Client: A loop tryptophan stands out at this site, with several binder side chains gathered around it. The target is a DUF6415 family natural product biosynthesis protein from Streptomyces niveus, and the design is an 81-residue minibinder.

Target sequence: MSAARIPAQPDAGPGHATGWPPERPVRRLSSVTGTSQRPVAQWQPPVEAAVLARMADLLRQVIPMEQIVDDIGDVLSNQDPRPAEFADIAERLRADVARLITIAGSDRKARSDIQARLRVERARALSAQTLPELSPETLEADCRQSVGYLRRLANAADDLLEHLAEIGIVKRVA

Starting binder: SSYYERLSPPEKEVLDLAFELLDKFENKGYFTKEGLRSLAEVLEEVIEVMAKTVGDDPEAQEVFRKIKRFREKVRKEVEAQ

Structure prediction before any mutation:
Amino acid sequence: MSAARIPAQPDAGPGHATGWPPERPVRRLSSVTGTSQRPVAQWQPPVEAAVLARMADLLRQVIPMEQIVDDIGDVLSNQDPRPAEFADIAERLRADVARLITIAGSDRKARSDIQARLRVERARALSAQTLPELSPETLEADCRQSVGYLRRLANAADDLLEHLAEIGIVKRVA
Amino acid sequence: SSYYERLSPPEKEVLDLAFELLDKFENKGYFTKEGLRSLAEVLEEVIEVMAKTVGDDPEAQEVFRKIKRFREKVRKEVEAQ
């Protein structure tokens, strides 16, 4: 369950003052699993599946940039990534850069902003470089070179993201 | 929440996505300006649908209230300088 919170149930006071035996409360309409092999819709009358699917698609299209922030932070932390992770991290950062470049290119203000264009050019150039191959003879140097590349790529993504936030294309929610 | 456990899969998917975005929003996440505007519009659609269908269950009404509050927070962010 996500962060939804349920209020405490109110106390049910005694409902009957008569001499009748107490009735057992039976919930007739709230049991979804007791009436069919398939879940019954809670929203009544039922919303068409196509409408629900469209709303879910629209919500999915609202991309929080948290994955980009996390990928950047993971690389720029005090701990170096492990060599087994280099290729995966590079792939994720390049995708993040591509997404940031797309955001910048779709906005007229960012397209005409010289500082945004410089950051796009730097991020693109770094994204186009390849990781060095790891050789047994020079493994330690190759790993240092790879970490250095990953950190430079993450810094370029971070600089672009921060500038897009400064000019109002991306918003850090208060 | 027992309400969330009773939702059909398509209903649950809509609310799971909305509450995931709420979590990112409350944790000061980054959004594009277009993304915030689209989010406000989608939340309006969700609210319109829920207003007609969510019923009087207090747990369901609490979820609905949270969605309405989320819409208002997003609107404020869209309108802020």

Consultant: That tryptophan is the target's W43. Every structure and binding effect we discuss is inferred by computation rather than measured.

Client: The first round is F25Y. Binder F25, in helix 1, rests against target V173. Does the substitution cost us any binding?

Consultant: No, predicted binding holds. Tyrosine keeps the V173 contact, so its hydroxyl seems to add little. The starting design remains the template, meaning the best design so far, on which each round builds.

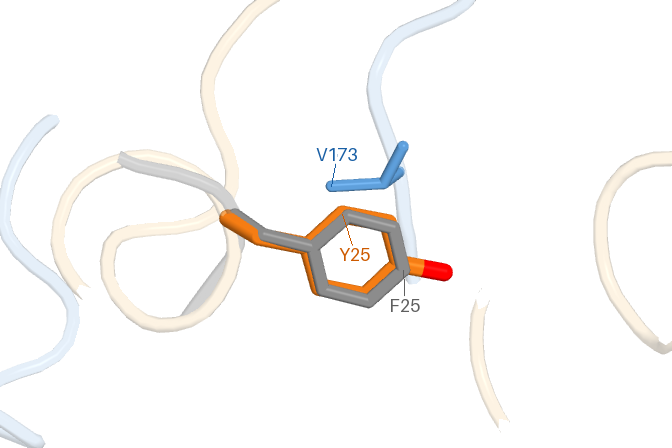
F25Y beside target V173, with the old side chain gray, the new one orange and target residues blue. In every panel, a dashed line is a polar contact in that particular model; the discussion ignores those that don't recur across predictions.

Client: F31, in the binder's strand, touches target V62, P64 and V173 and pairs its backbone with K171. Would F31Y outcompete the template?

Consultant: Plausibly not; they look evenly matched, so the template stays. Tyrosine preserves those contacts, although the binder moves and loses some others. Either ring appears to suit this nonpolar patch.

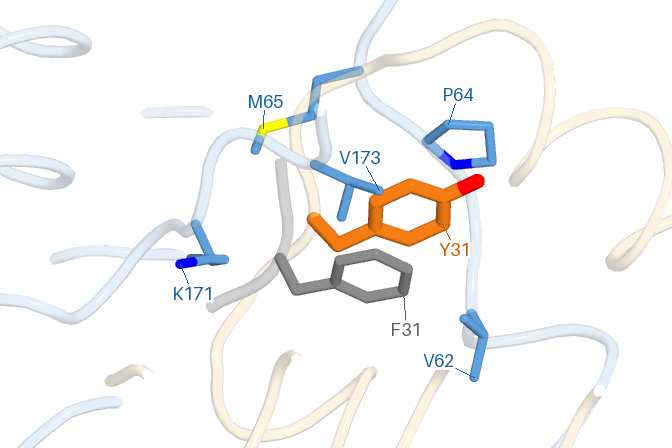
F31Y among target V62, P64, M65, K171 and V173.

Client: In the binder's opening loop, Y4 touches target A4, while S8 grazes P39, V40 and A41. Does Y4H with S8P improve recognition?

Consultant: No, modelled recognition is unaffected, and neither is kept. H4 has no lasting partner, and P8 brushes target A41 and Q42. Nearby contacts come and go, perhaps cancelling out.

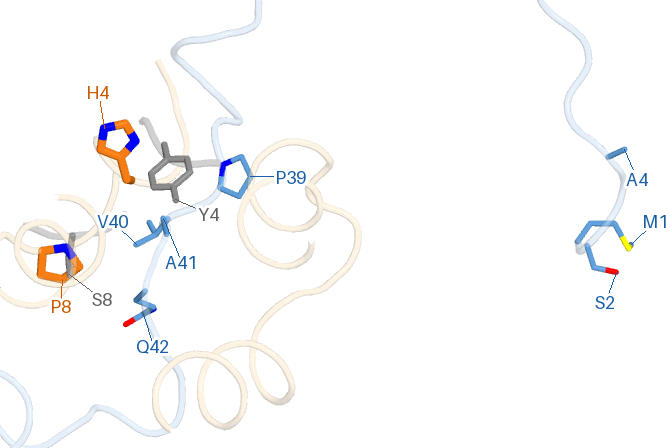
Y4H and S8P with target residues including A4, P39, V40, A41 and Q42.

Client: In binder helix 2, K33 touches target G168 and shares a backbone hydrogen bond with I169, while E44 has no regular partner. Does K33R with E44L make the binder stick better?

Consultant: Yes, predicted binding improves, and both enter the template. R33 keeps the backbone bond but stops nestling against G168, and L44 makes no consistent contact. Elsewhere, binder K24 gains a salt bridge to target E66. That charge pair may help, but neither substitution can be credited alone.

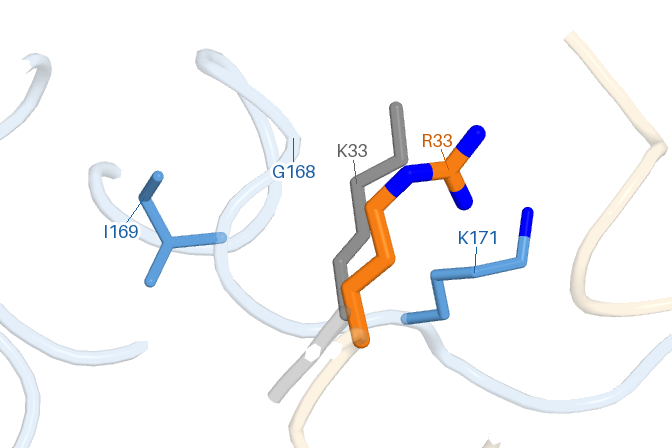
K33R near target G168, I169 and K171.

Client: Binder D16, in helix 1, has no stable contact with the target. Does D16H strengthen binding?

Consultant: No, computed binding stays about the same, so D16 remains. Histidine only skims target Q9, probably too lightly to matter.

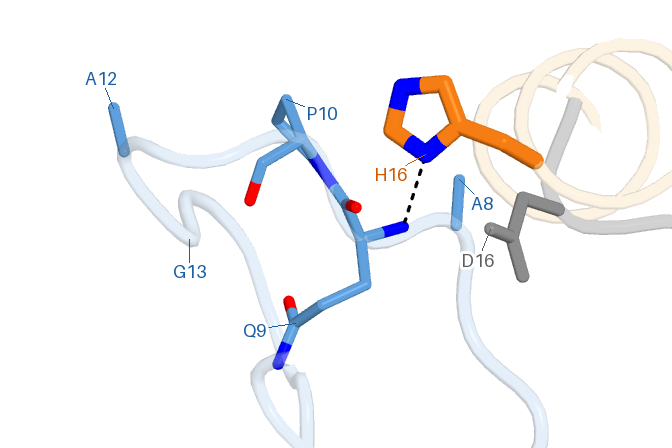
D16H with target A8, Q9, P10, A12 and G13.

Client: G29, in the loop before the binder's strand, shares a backbone hydrogen bond with target V173. What happens to binding with G29V?

Consultant: It is predicted to go up, and V29 joins the template. The backbone bond survives, and valine leans on target E66. The binder also resettles, bringing its Y30 against target K171. Valine plausibly adds contact surface while restraining a loop that glycine leaves flexible.

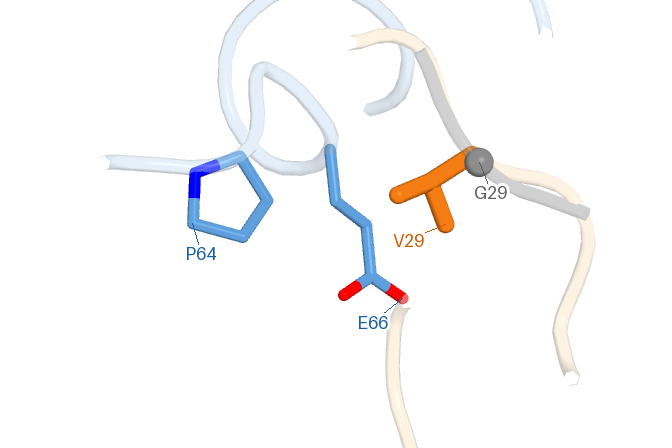
G29V beside target P64 and E66.

Client: Binder Y30, in the strand, lies against target M65, V69, L161, V170, K171 and R172, with a backbone hydrogen bond to M65. Does Y30W cost us anything?

Consultant: No, it gains predicted binding and is carried forward. Tryptophan retains all those contacts and reaches target A165. As the binder adjusts, its T32 meets target V170. The larger ring probably fills this mostly hydrophobic pocket more completely.

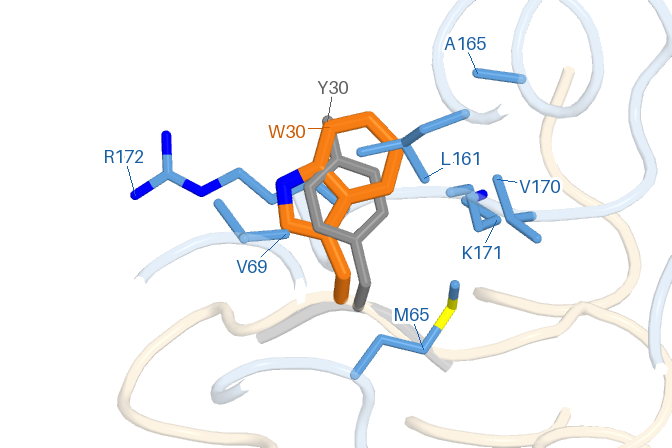
Y30W among target M65, V69, L161, A165, V170, K171 and R172.

Client: Binder Y4 has no persistent partner in this template, while V42 in helix 2 touches target M55, L58 and L59. Would Y4R with V42A outcompete the template?

Consultant: Plausibly not; the predictions put them level, and neither is adopted. A42 keeps L58 and L59 but loses M55, while binder R4, L15 and D16 pick up target W20. Gains might offset losses, though this round cannot separate them.

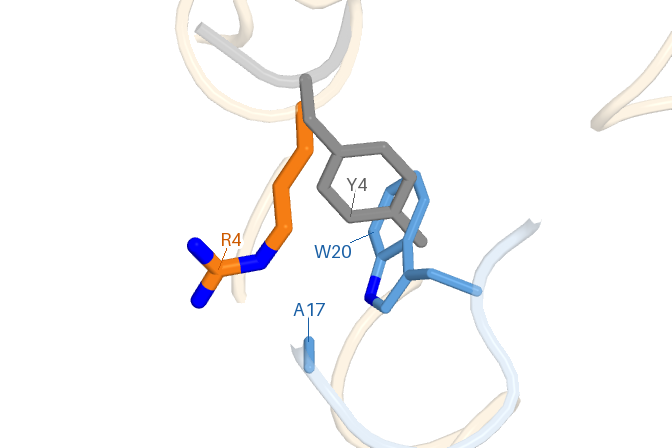
Y4R with target A17 and W20.

Client: G35, in binder helix 2, lightly brushes target V62. Does G35E confer improved recognition?

Consultant: No, predicted recognition worsens, so glycine stays. Glutamate does contact target V62, hydrogen-bond to the I63 backbone and form a salt bridge with R99. However, the binder moves, its L39 leaves V62, and its E77 no longer lies against target K171. Making room for a long side chain may cost more than the new polar contacts repay.

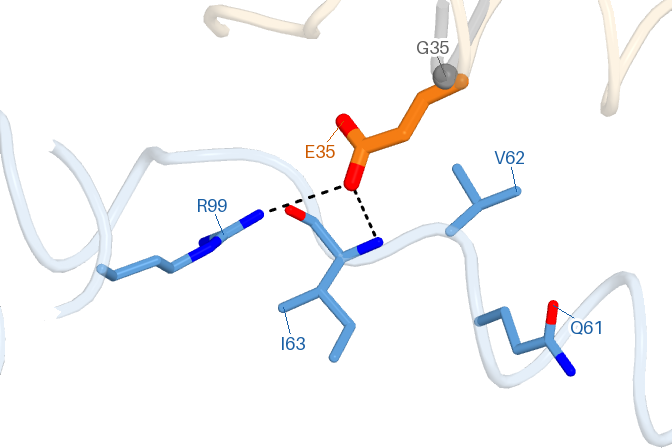
G35E with target Q61, V62, I63 and R99.

Client: Binder F25 still rests on target V173. Does F25H make the binder stick better?

Consultant: No, expected binding is worse, and F25 stays. Histidine still meets V173, but the binder repositions: its T32 loses target V170, and its E77 loses both packing and the salt bridge with target K171. Since tyrosine is tolerated in the starting design, this position seems to prefer a larger, more hydrophobic ring than histidine's.

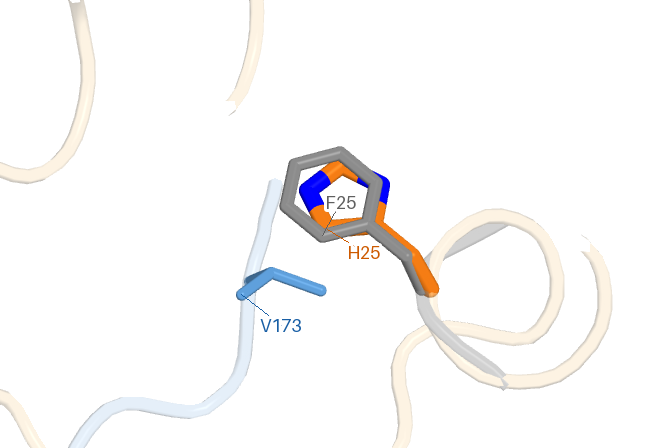
F25H beside target V173.

Client: In binder helix 1, E13 touches target A56 and forms a salt bridge with R60, while D23 has no fixed partner. Does E13D with D23K strengthen binding?

Consultant: No, modelled binding is about the same, leaving the template unchanged. The shorter aspartate keeps the salt bridge but gives up A56, apparently a minor contact. K23 finds no partner either.

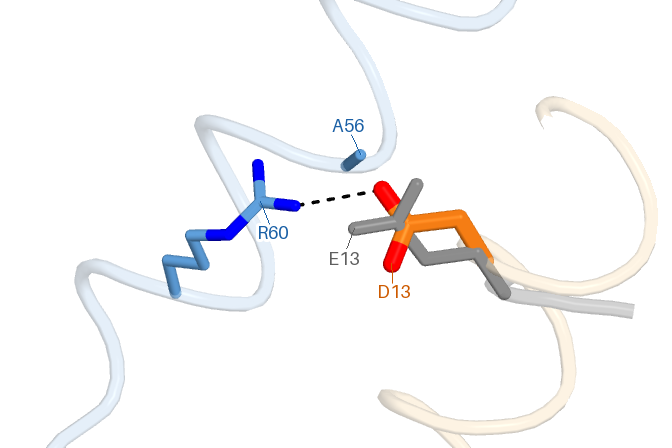
E13D with target A56 and R60.

Client: Binder K12 and E26, also in helix 1, make no sustained target contacts. What happens with K12Y and E26F together?

Consultant: Predicted binding stays put, and neither is kept. Y12 reaches target R27, F26 reaches W20, and other binder residues meet target R24 and P25. These partners lie in the target's N-terminal stretch, outside the main site. The contacts alone don't explain the lack of benefit.

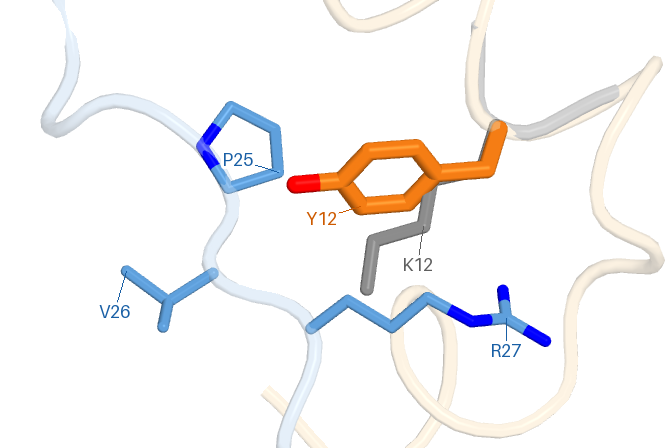
K12Y with target P25, V26 and R27.

Client: Does E13Y cost us binding, given that the binder's glutamate touches target A56 and pairs with R60?

Consultant: No cost is predicted, but no gain either, so E13 remains. Tyrosine lies against both residues without the salt bridge, and the binder moves, losing some contact with target A41 and Q42. With aspartate also tolerated, either charge pairing or packing seems adequate here.

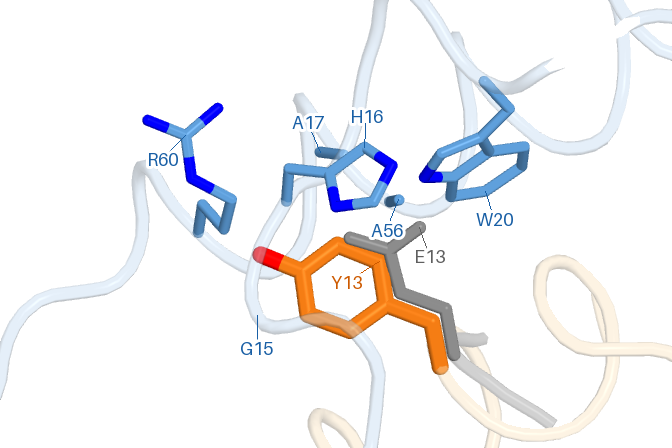
E13Y with target G15, H16, A17, W20, A56 and R60.

Client: Back at binder K12 and E26, both without regular target partners, would K12N with E26D outcompete the template?

Consultant: Plausibly not; they look evenly matched, and the template stands. The binder sits differently, but neither new residue engages the target. Both positions appear permissive, accepting polar and aromatic replacements alike.

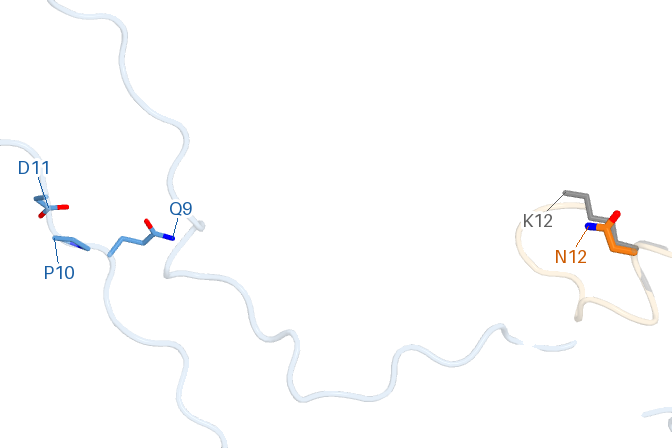
K12N with target Q9, P10 and D11.

Client: M50, in binder helix 2, sits against target W43. Does M50K improve recognition?

Consultant: No, computed recognition is essentially unaffected, so M50 stays. Lysine lets go of W43, the binder moves, and its Y3 loses a hydrogen bond to that tryptophan. The remaining contacts around W43 may be enough.

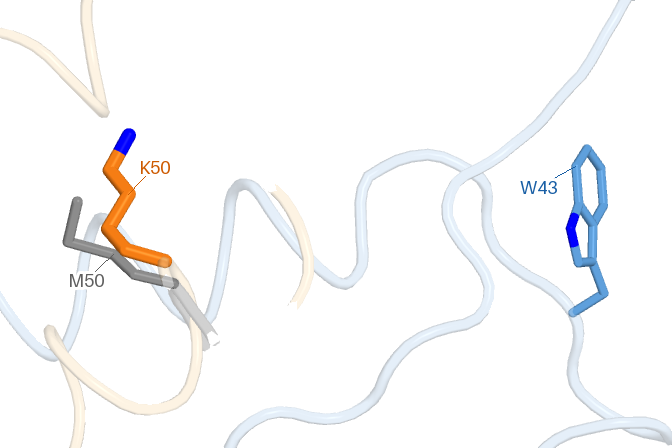
M50K beside target W43.

Client: Which design is best overall?

Consultant: The one carrying G29V, Y30W, K33R and E44L, which is predicted to bind far better than the start and has a confidently modelled interface.

Final binder: SSYYERLSPPEKEVLDLAFELLDKFENKVWFTREGLRSLAEVLLEVIEVMAKTVGDDPEAQEVFRKIKRFREKVRKEVEAQ

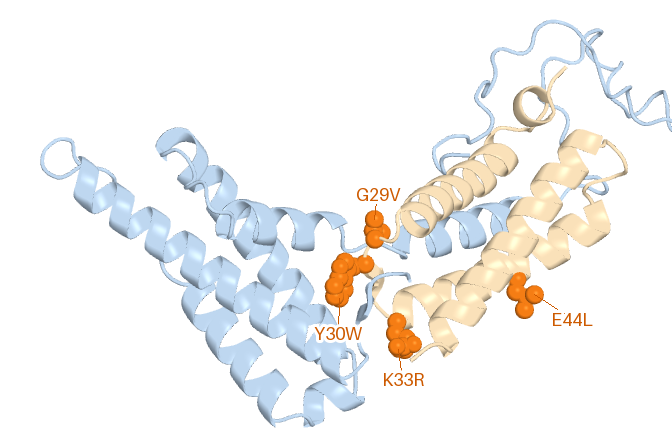
The final complex, with the target pale blue, the binder pale orange and side chains that differ from the start as orange spheres.

Client: What does this target want from a binder?

Consultant: The predictions favor a close fit around the binder's short strand. Backbone hydrogen bonds join binder positions 29, 30, 31 and 33 to target V173, M65, K171 and I169, respectively. On that framework, they favor valine over glycine at 29, tryptophan at 30 for the pocket lined by target M65, V69, L161 and A165, and phenylalanine or tyrosine at 25 and 31. Binder R33 and L44 are supported only as a pair. Salt bridges from binder K24 to target E66 and binder E77 to target K171 flank this region and look worth preserving, though neither is tested directly.

Along the helices, nonpolar binder L17, L21, L39, V42, V46 and V49 cover the target surface around M55, L58, L59 and V62, while binder Y3, E11, L15, V49 and T53 surround target W43. That picture comes mostly from modelled contacts rather than substitutions.

The predictions argue against histidine at binder position 25 and glutamate at 35, where glycine may leave needed room. They show little return from the changes tried at 4, 8, 12, 13, 16, 23, 26 and 50, or from extra contacts with the target's N-terminal stretch. They favor filling space around the strand while preserving the packing beside it.